Mutation trials on a minibinder against a DUF1990 domain-containing protein

Target, a DUF1990 domain-containing protein from Streptomycetaceae (possibly one domain of it): MRNLTYDDVGITAKGGPVPPGFHKLQLRTPLGLDTYDRAAEALFTWKMHRATPFIRVPGHTPRAAPGVQVSLRAGPLTAPCEVVWTVNETHRTGFAYGTLTGHPECGEEAFVLERRPDDTTDFVIIAISRSSAWYATALGPAGRLLQRAVALQYAKSLKNLARSR

Starting design, an 85-residue minibinder: MSKEELKKAVKDAAAQFLKDIDDYEKKGEKAADAAKKSYDAYRKALPEYLDSFDVNSNMNLAPILTLTIDVYEYATVQLKKAAAR

Modelled complex:
């Protein structure tokens, strides 16, 4: 049985201070007009992840919901995760997953869509994590740069999917 | 710098680091300074390239992600070996 590897489950939803030793990445990408529903569908069905070069998701993975486990592949790395929360409000929807035993990082990553009154939508990625390695100070900058590059590629994938009808 | 020049700088720094960390594995501490310098160059170059990223363009970060993971994986293995001593 795999377990979550960090203590503050739901930390990406709370908005509080970043725990000691953790780093926060936040990326906001405008998707444009009339993109909310298509982006939400692409997000919850893992289509954004599968459309991202370098990222693989098992074909039988159910829609994102609390307790769903997914072993993402990032090239040669296996990154087991579990969905820890979802949000489904009128103008805000998304989910987060946290790291399980065997993941190269410890932490939580959230993917949230925010629909504005003018029907434009922003895509927000929040990651609060640290390296699993005890020597993270030597590798922490590399890990953070990797997270940022993946997040940028996720945002591009989702924007492309949201524009497609 | 152009996006192509930034991409080249990242690729060159990553390639140099992978060579230097391999030398560190073979030669030990006398090769450590070179590996540190090339890692620092890579660490400086990558954010500049990522700052040039445009979600509306044909930019594909997969090759840089591959290099970044190789850099991360290699460094992790070498640091684990050093710590186990």
């Amino acid at each position: 049985m795999r377990n979550l590897t960090y203590d503050d489950v739901g930390i990406t939803a709370k908005g509080g201070p970043v725990p000691p030793g953790f780093h926060k990445l936040q990326l906001r990408t405008p998707l444009g007009l009339d993109t909310y529903d298509r982006a939400a569908e692409a997000l919850f069905t893992w289509k954004m992840h599968r459309a991202t070069p370098f990222i693989r998701v098992p074909g039988h993975t159910p829609r994102a919901a609390p307790g769903v486990q997914v072993s993402l592949r990032a090239g040669p790395l296996t990154a087991p995760c579990e969905v820890v929360w979802t949000v489904n409000e009128t103008h805000r929807t998304g989910f987060a997953y946290g790291t399980l035993t065997g993941h190269p990082e410890c932490g939580e990553e959230a993917f949230v869509l925010e629909r504005r009154p003018d029907d434009t939508t922003d895509f927000v990625i929040i990651a609060i994590s640290r390296s699993s390695a005890w020597y993270a100070t030597a590798l922490g900058p590399a890990g953070r740069l990797l997270q940022r590059a993946v997040a940028l590629q996720y945002a591009k994938s989702l924007k492309n999917l949201a524009r497609s009808r | 710098m152009s996006k192509e020049e930034l991409k080249k700088a990242v690729k060159d720094a990553a390639a140099q680091f992978l060579k230097d960390i391999d030398d560190y594995e073979k030669k030990g501490e006398k090769a450590a300074d070179a590996a540190k310098k090339s890692y620092d160059a890579y660490r400086k170059a990558l954010p500049e390239y990522l700052d040039s990223f445009d979600v509306n363009s044909n930019m594909n970060l997969a090759p840089i992600l591959t290099l970044t993971i190789d850099v991360y994986e290699y460094a992790t293995v070498q640091l684990k070996k050093a710590a186990a001593r």

The site centred on a largely helical, hydrophobic stretch of the target from W134 to K159, flanked by P53, F54 and residues A74 to L77. In the starting design, binder helix 2 lay against target L145 and R148, and the following loop passed over target K156 and K159. Binder helix 3 ran from target Q153 at one end to W134 and Y135 at the other.

All structures and effects on binding described here came from computational prediction, not from laboratory experiments. Each trial changed one binder residue in the working design, meaning the best design up to that point.

1. Benchmarked against the starting design, the V55M variant ranked lower for predicted binding and was set aside. V55, in the binder's loop, had rested against target T29 and K156. With methionine the binder could not be placed reliably, so its new contacts were unknown. A long, flexible side chain may have fitted this spot less well than compact valine.

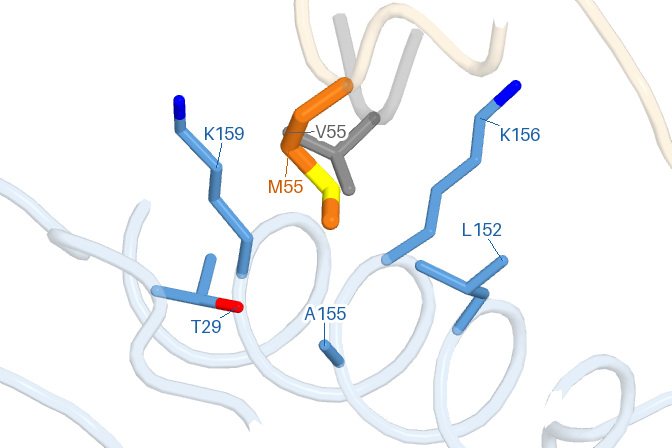
V55M near target T29, K156 and K159, with the old side chain in gray, the new one in orange and target residues in blue. Here and below, any dashes link polar atoms that lie close in one sampled model; a bond that most other predictions lack is treated as absent in the text.

2. According to the prediction, T76W made the binder worse at holding the target, and it was dropped. T76 on binder helix 3 had lain against target Y135 and formed a backbone hydrogen bond with it. The variant gave no dependable bound structure. The large indole ring plausibly needed more room than this close approach allowed.

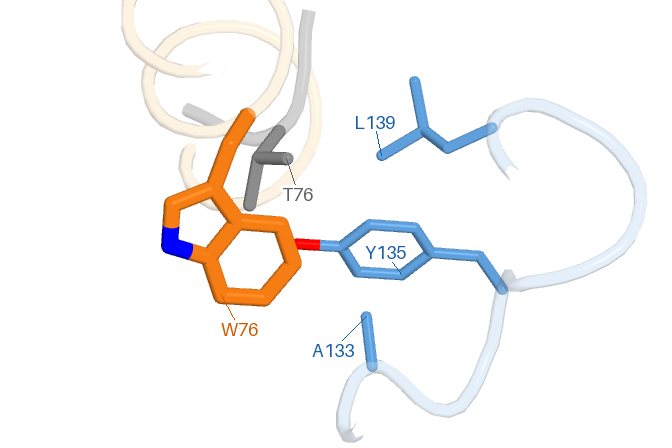
T76W laid onto the earlier design's pose, beside target Y135 and L139.

3. The computed verdict on S57D was essentially unchanged binding, so serine stayed. Binder loop residue S57 had made a backbone hydrogen bond to target K156, whereas aspartate only grazed that lysine. The opposite charges formed no salt bridge, and packing gains and losses elsewhere may have cancelled out.

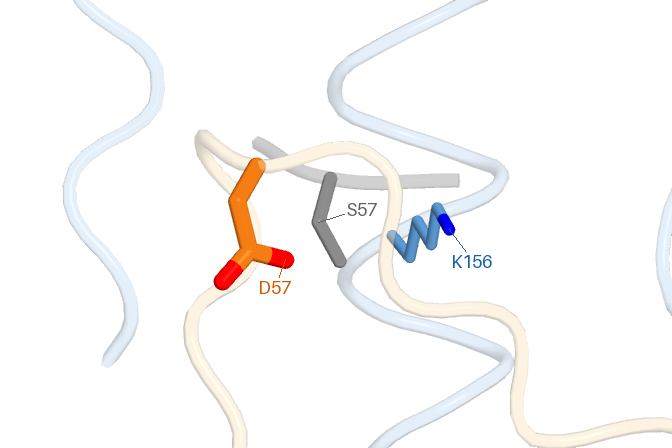
S57D beside target K156.

4. Set against the starting design, E73H ranked far higher for predicted binding, and this variant became the working design. On binder helix 3, glutamate had hardly reached target P76, while histidine settled against both P76 and L77. A mostly neutral ring probably suited these nonpolar residues better than a carboxylate. Among other shifts, binder Y39 gained a hydrogen bond to the backbone of target L139, and binder L61 traded its backbone hydrogen bond to target Q153 for packing.

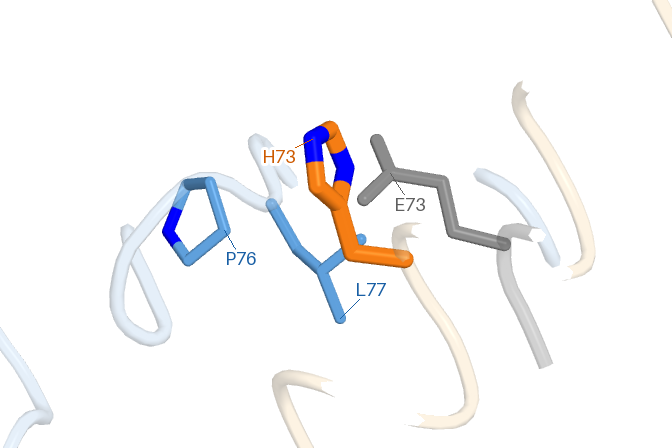
E73H beside target P76 and L77.

5. The prediction was that L61S made the binder far worse at holding the target, so leucine was retained. L61, at the start of binder helix 3, had sat against target Q153. No trustworthy complex emerged with serine. Shrinking the side chain and making it polar likely removed hydrophobic support from this end of the helix.

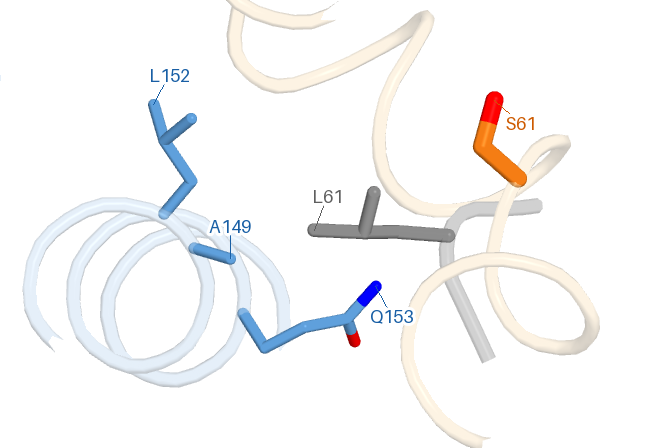
L61S near target A149, L152 and Q153.

6. For H73L, the modelled verdict was greatly reduced binding, and histidine stayed. Binder H73 had covered target P76 and L77, but the leucine variant's placement was uncertain. Since both glutamate and leucine fared much worse here, hydrophobicity alone seemed insufficient. The flat shape or polar nitrogens of histidine may have mattered.

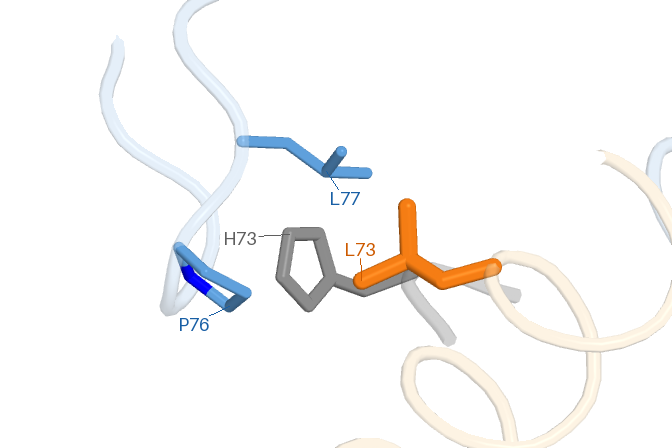
H73L beside target P76 and L77.

7. Compared with the working design, the I69W variant ranked far lower for predicted binding and was discarded. I69, midway along binder helix 3, had touched target A74, P76 and L77. Tryptophan kept these and added target G75 and L146, but binder H73 lost target P76 and binder Y72 lost target P104. The bulky ring may have won its extra contacts by disturbing the fit of its neighbours.

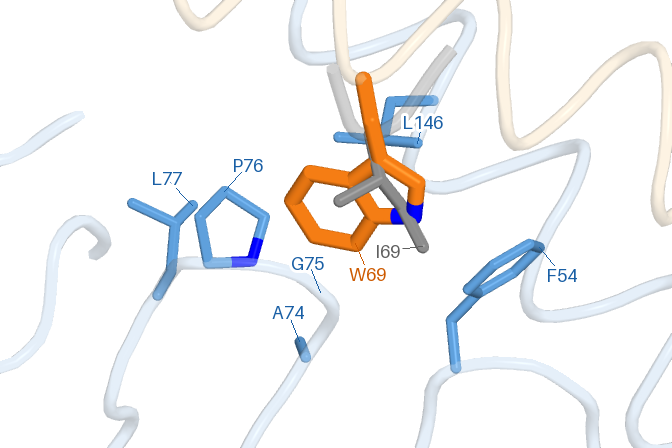
I69W among target F54, A74, G75, P76, L77 and L146.

8. As modelled, P47Y left the binder much less able to hold the target, and it was not kept. P47 on binder helix 2 had leaned on target L145. The tyrosine variant had no reliable binding arrangement to inspect. One possibility was that a broad, rigid ring could not be accommodated beside that leucine.

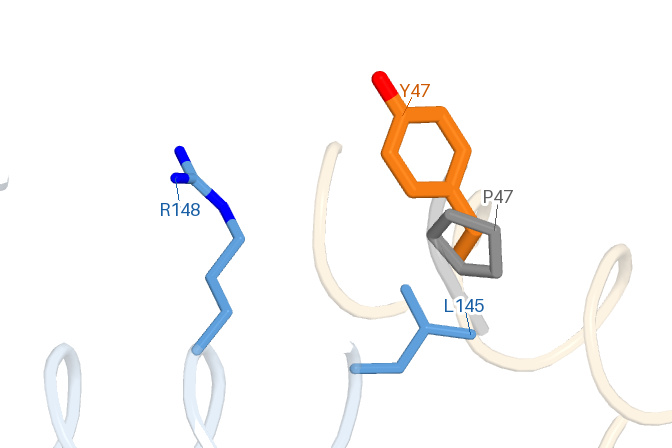
P47Y near target L145 and R148.

9. The predicted verdict on L46Y was much weaker binding, so leucine remained. L46, also on binder helix 2, had made a leucine-to-leucine contact with target L145. With tyrosine, the binder's position could not be established. The added bulk and polar hydroxyl may have been poorly tolerated in this nonpolar setting.

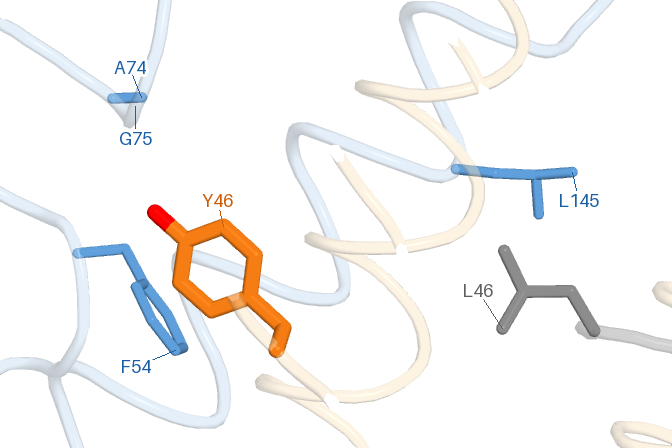
L46Y laid onto the earlier design's pose, with target F54, A74, G75 and L145.

10. Benchmarked against the working design, R43T ranked far higher for predicted binding and was carried forward with E73H. Arginine on binder helix 2 had contacted target P141. Threonine kept that contact and also reached target L145. Its short, methyl-bearing side chain probably matched this hydrophobic surface better than a long, charged one.

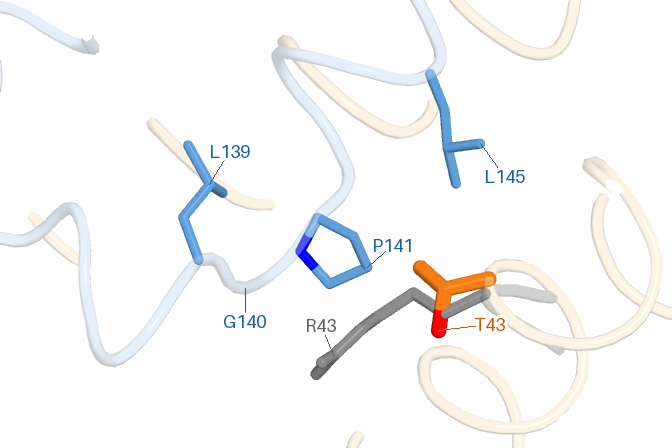
R43T near target L139, G140, P141 and L145.

11. According to the prediction, N60Y made the binder far worse at holding the target, and it was rejected. N60, in the binder loop just before helix 3, had only brushed target K156, and the variant yielded no credible complex. That slight contact did not explain the loss. Asparagine may have helped shape the turn into the helix, as it often does in proteins.

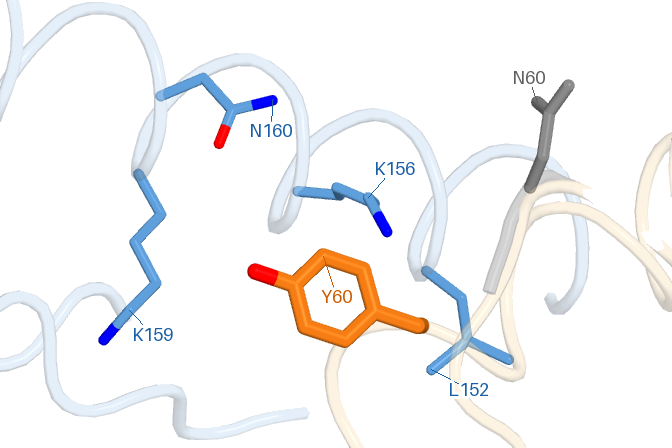
N60Y laid onto the earlier design's pose, near target L152, K156 and K159.

12. The verdict on N56D was about the same predicted binding, and asparagine stayed. The hydrogen bond from this binder loop residue to target K159 became a salt bridge. The added attraction may have been offset by the cost of drawing charged groups away from water.

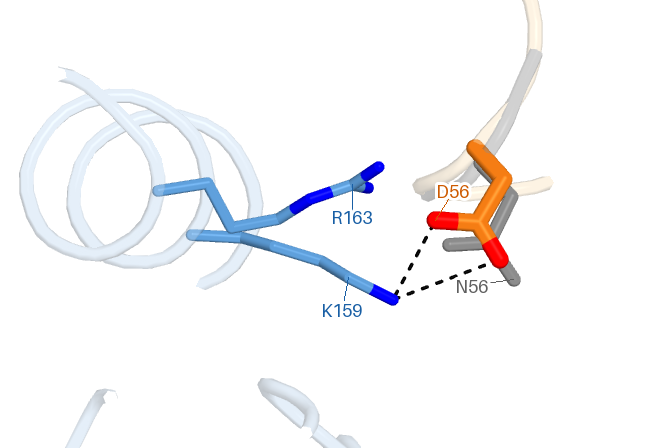
N56D near target K159 and R163.

13. Relative to the working design, L50I ranked far lower for computed binding and was dropped. L50 on binder helix 2 had nestled against target R148, A149 and L152. Isoleucine kept the first two but exchanged L152 for L145. Helix 3 contacts shifted too, with binder Y72 losing target L146 and binder A62 and I69 gaining target F54. Branching closer to the backbone may have altered how the whole binder sat, even with no change in side-chain size.

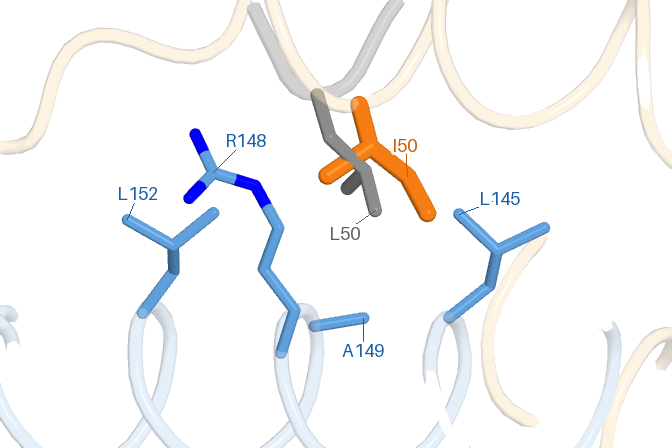
L50I among target L145, R148, A149 and L152.

14. P47K was predicted to make the binder far better at holding the target, and it joined R43T/E73H in the working design. Lysine lay against target L145, as proline had. The new contacts appeared earlier in helix 2, where binder Y39 now met target P141 and A142 and hydrogen-bonded to the A142 backbone, although helix 3 lost some packing. Removing proline may have let helix 2 seat better. Because tyrosine had fared badly here, the replacement evidently mattered too, and lysine is slender, flexible and helix-friendly.

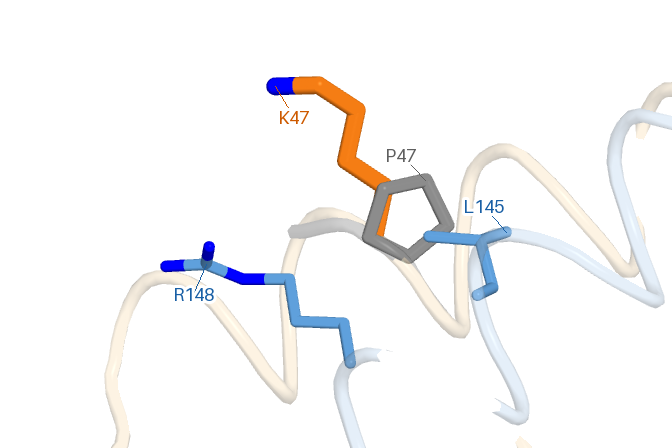
P47K near target L145 and R148.

15. The computed verdict on K80F was greatly reduced binding, so lysine was kept. Both side chains, near the end of binder helix 3, rested on target Y135. With phenylalanine, however, binder L61, D70 and L79 lost their contacts with target Q153, F54 and Y135, respectively. The rigid ring may have displaced the helix along its length.

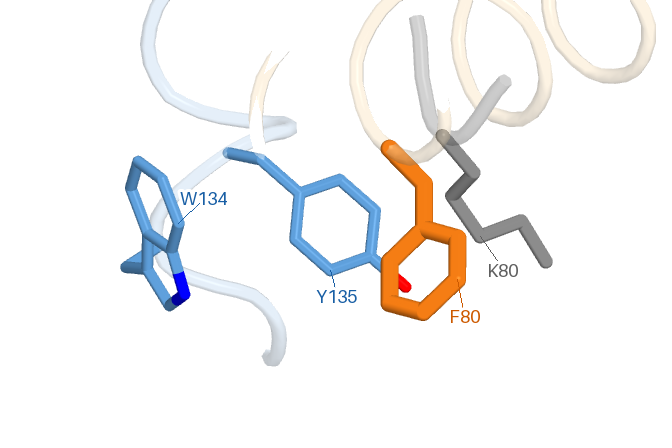
K80F beside target W134 and Y135.

16. Against the working design, Y39M ranked about equally for predicted binding, and tyrosine remained. Y39 on binder helix 2 had hydrogen-bonded to the backbones of target L139 and A142 and touched both, along with P141. Methionine retained only the packing against L139. The contacts did not explain why this cost so little, and the result cautioned against crediting earlier gains to the Y39 hydrogen bonds.

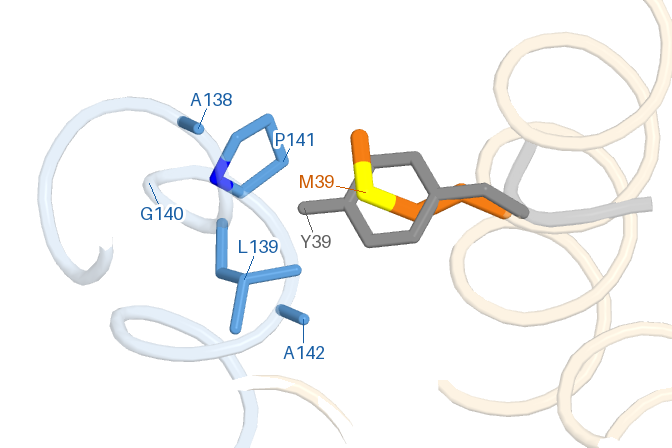
Y39M beside target L139, P141 and A142.

17. In the prediction, F17Y made the binder no better or worse at holding the target, and it was not adopted. Either ring on binder helix 1 only skimmed target L139, though binder Y39 and T43 lost touch with target P141 in the variant. The position seemed too peripheral for an added hydroxyl to matter.

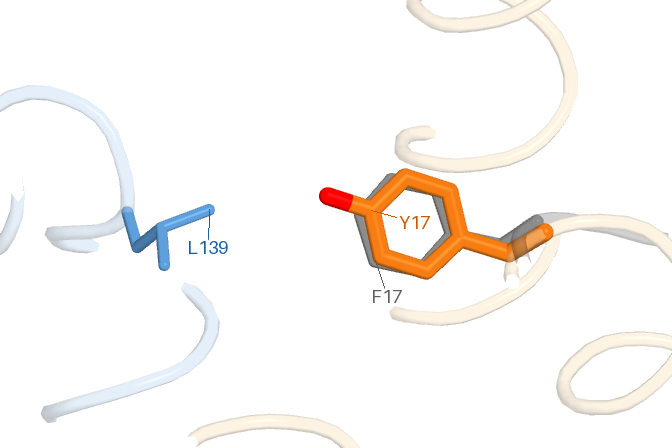
F17Y near target L139.

18. The modelled verdict on K47T was little change in binding, so lysine stayed. Binder K47 had lain against target L145, while threonine made only glancing contact with L145 and R148. Neither lysine's charge nor its packing therefore appeared essential. This fitted the idea that position 47 mainly needed to be free of proline without taking on a bulky ring.

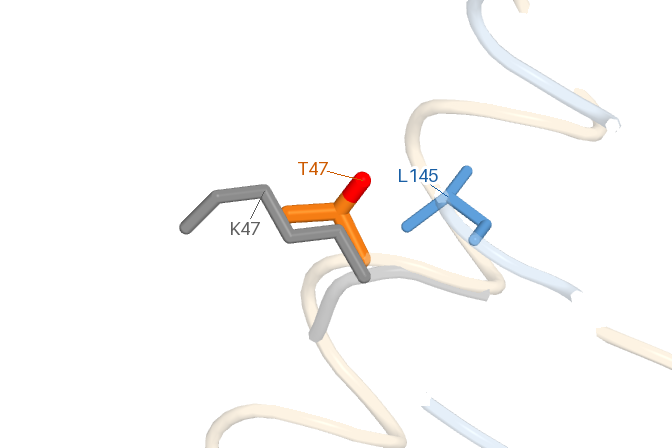
K47T beside target L145.

The best design overall was R43T/P47K/E73H, the working design from trial 14, which ranked far above the start for predicted binding and had a confidently modelled interface.

Final sequence: MSKEELKKAVKDAAAQFLKDIDDYEKKGEKAADAAKKSYDAYTKALKEYLDSFDVNSNMNLAPILTLTIDVYHYATVQLKKAAAR

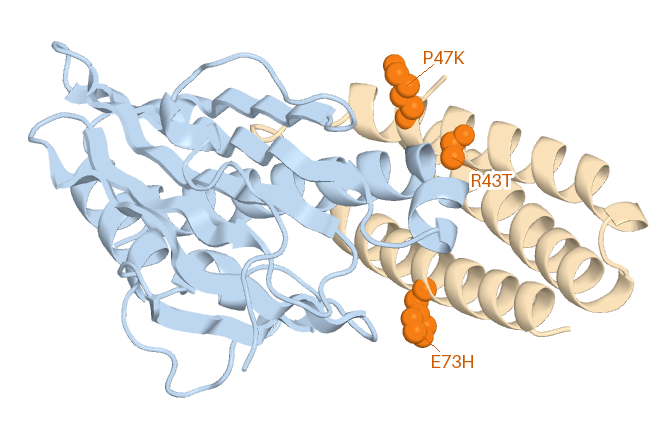
The whole final complex, with the target in pale blue, the binder in pale orange and the R43T/P47K/E73H side chains as orange spheres.

Against this target, the predictions favored two binder helices fitted closely over a mostly nonpolar surface. On helix 2, binder positions 43, 46, 47 and 50 gathered around target L145. The preferred residues were compact threonine at 43, leucine at 46 and 50, and lysine or threonine rather than proline or tyrosine at 47. Either tyrosine or methionine served at binder position 39, over target L139.

On helix 3, the predictions favored leucine at 61 against target L152 and Q153, isoleucine at 69 among target F54, A74, L77 and L146, and histidine at 73 over target P76 and L77. Threonine at 76 and lysine at 80 suited target Y135. Binder L65, Y72 and L79 also made broad contacts but were never varied. In the binder loop, valine was preferred at 55, backbone hydrogen bonds held target K156, and either asparagine or aspartate at 56 could partner target K159.

The main thing to avoid, by these predictions, was added aromatic bulk at binder positions 46, 47, 60, 69, 76 and 80. Serine at 61, leucine at 73 and even isoleucine at 50 were also costly, and acidic residues placed beside the target's lysines brought no predicted gain. Side-chain shape and the seating of the helices appeared to count for more than extra size or charge pairing.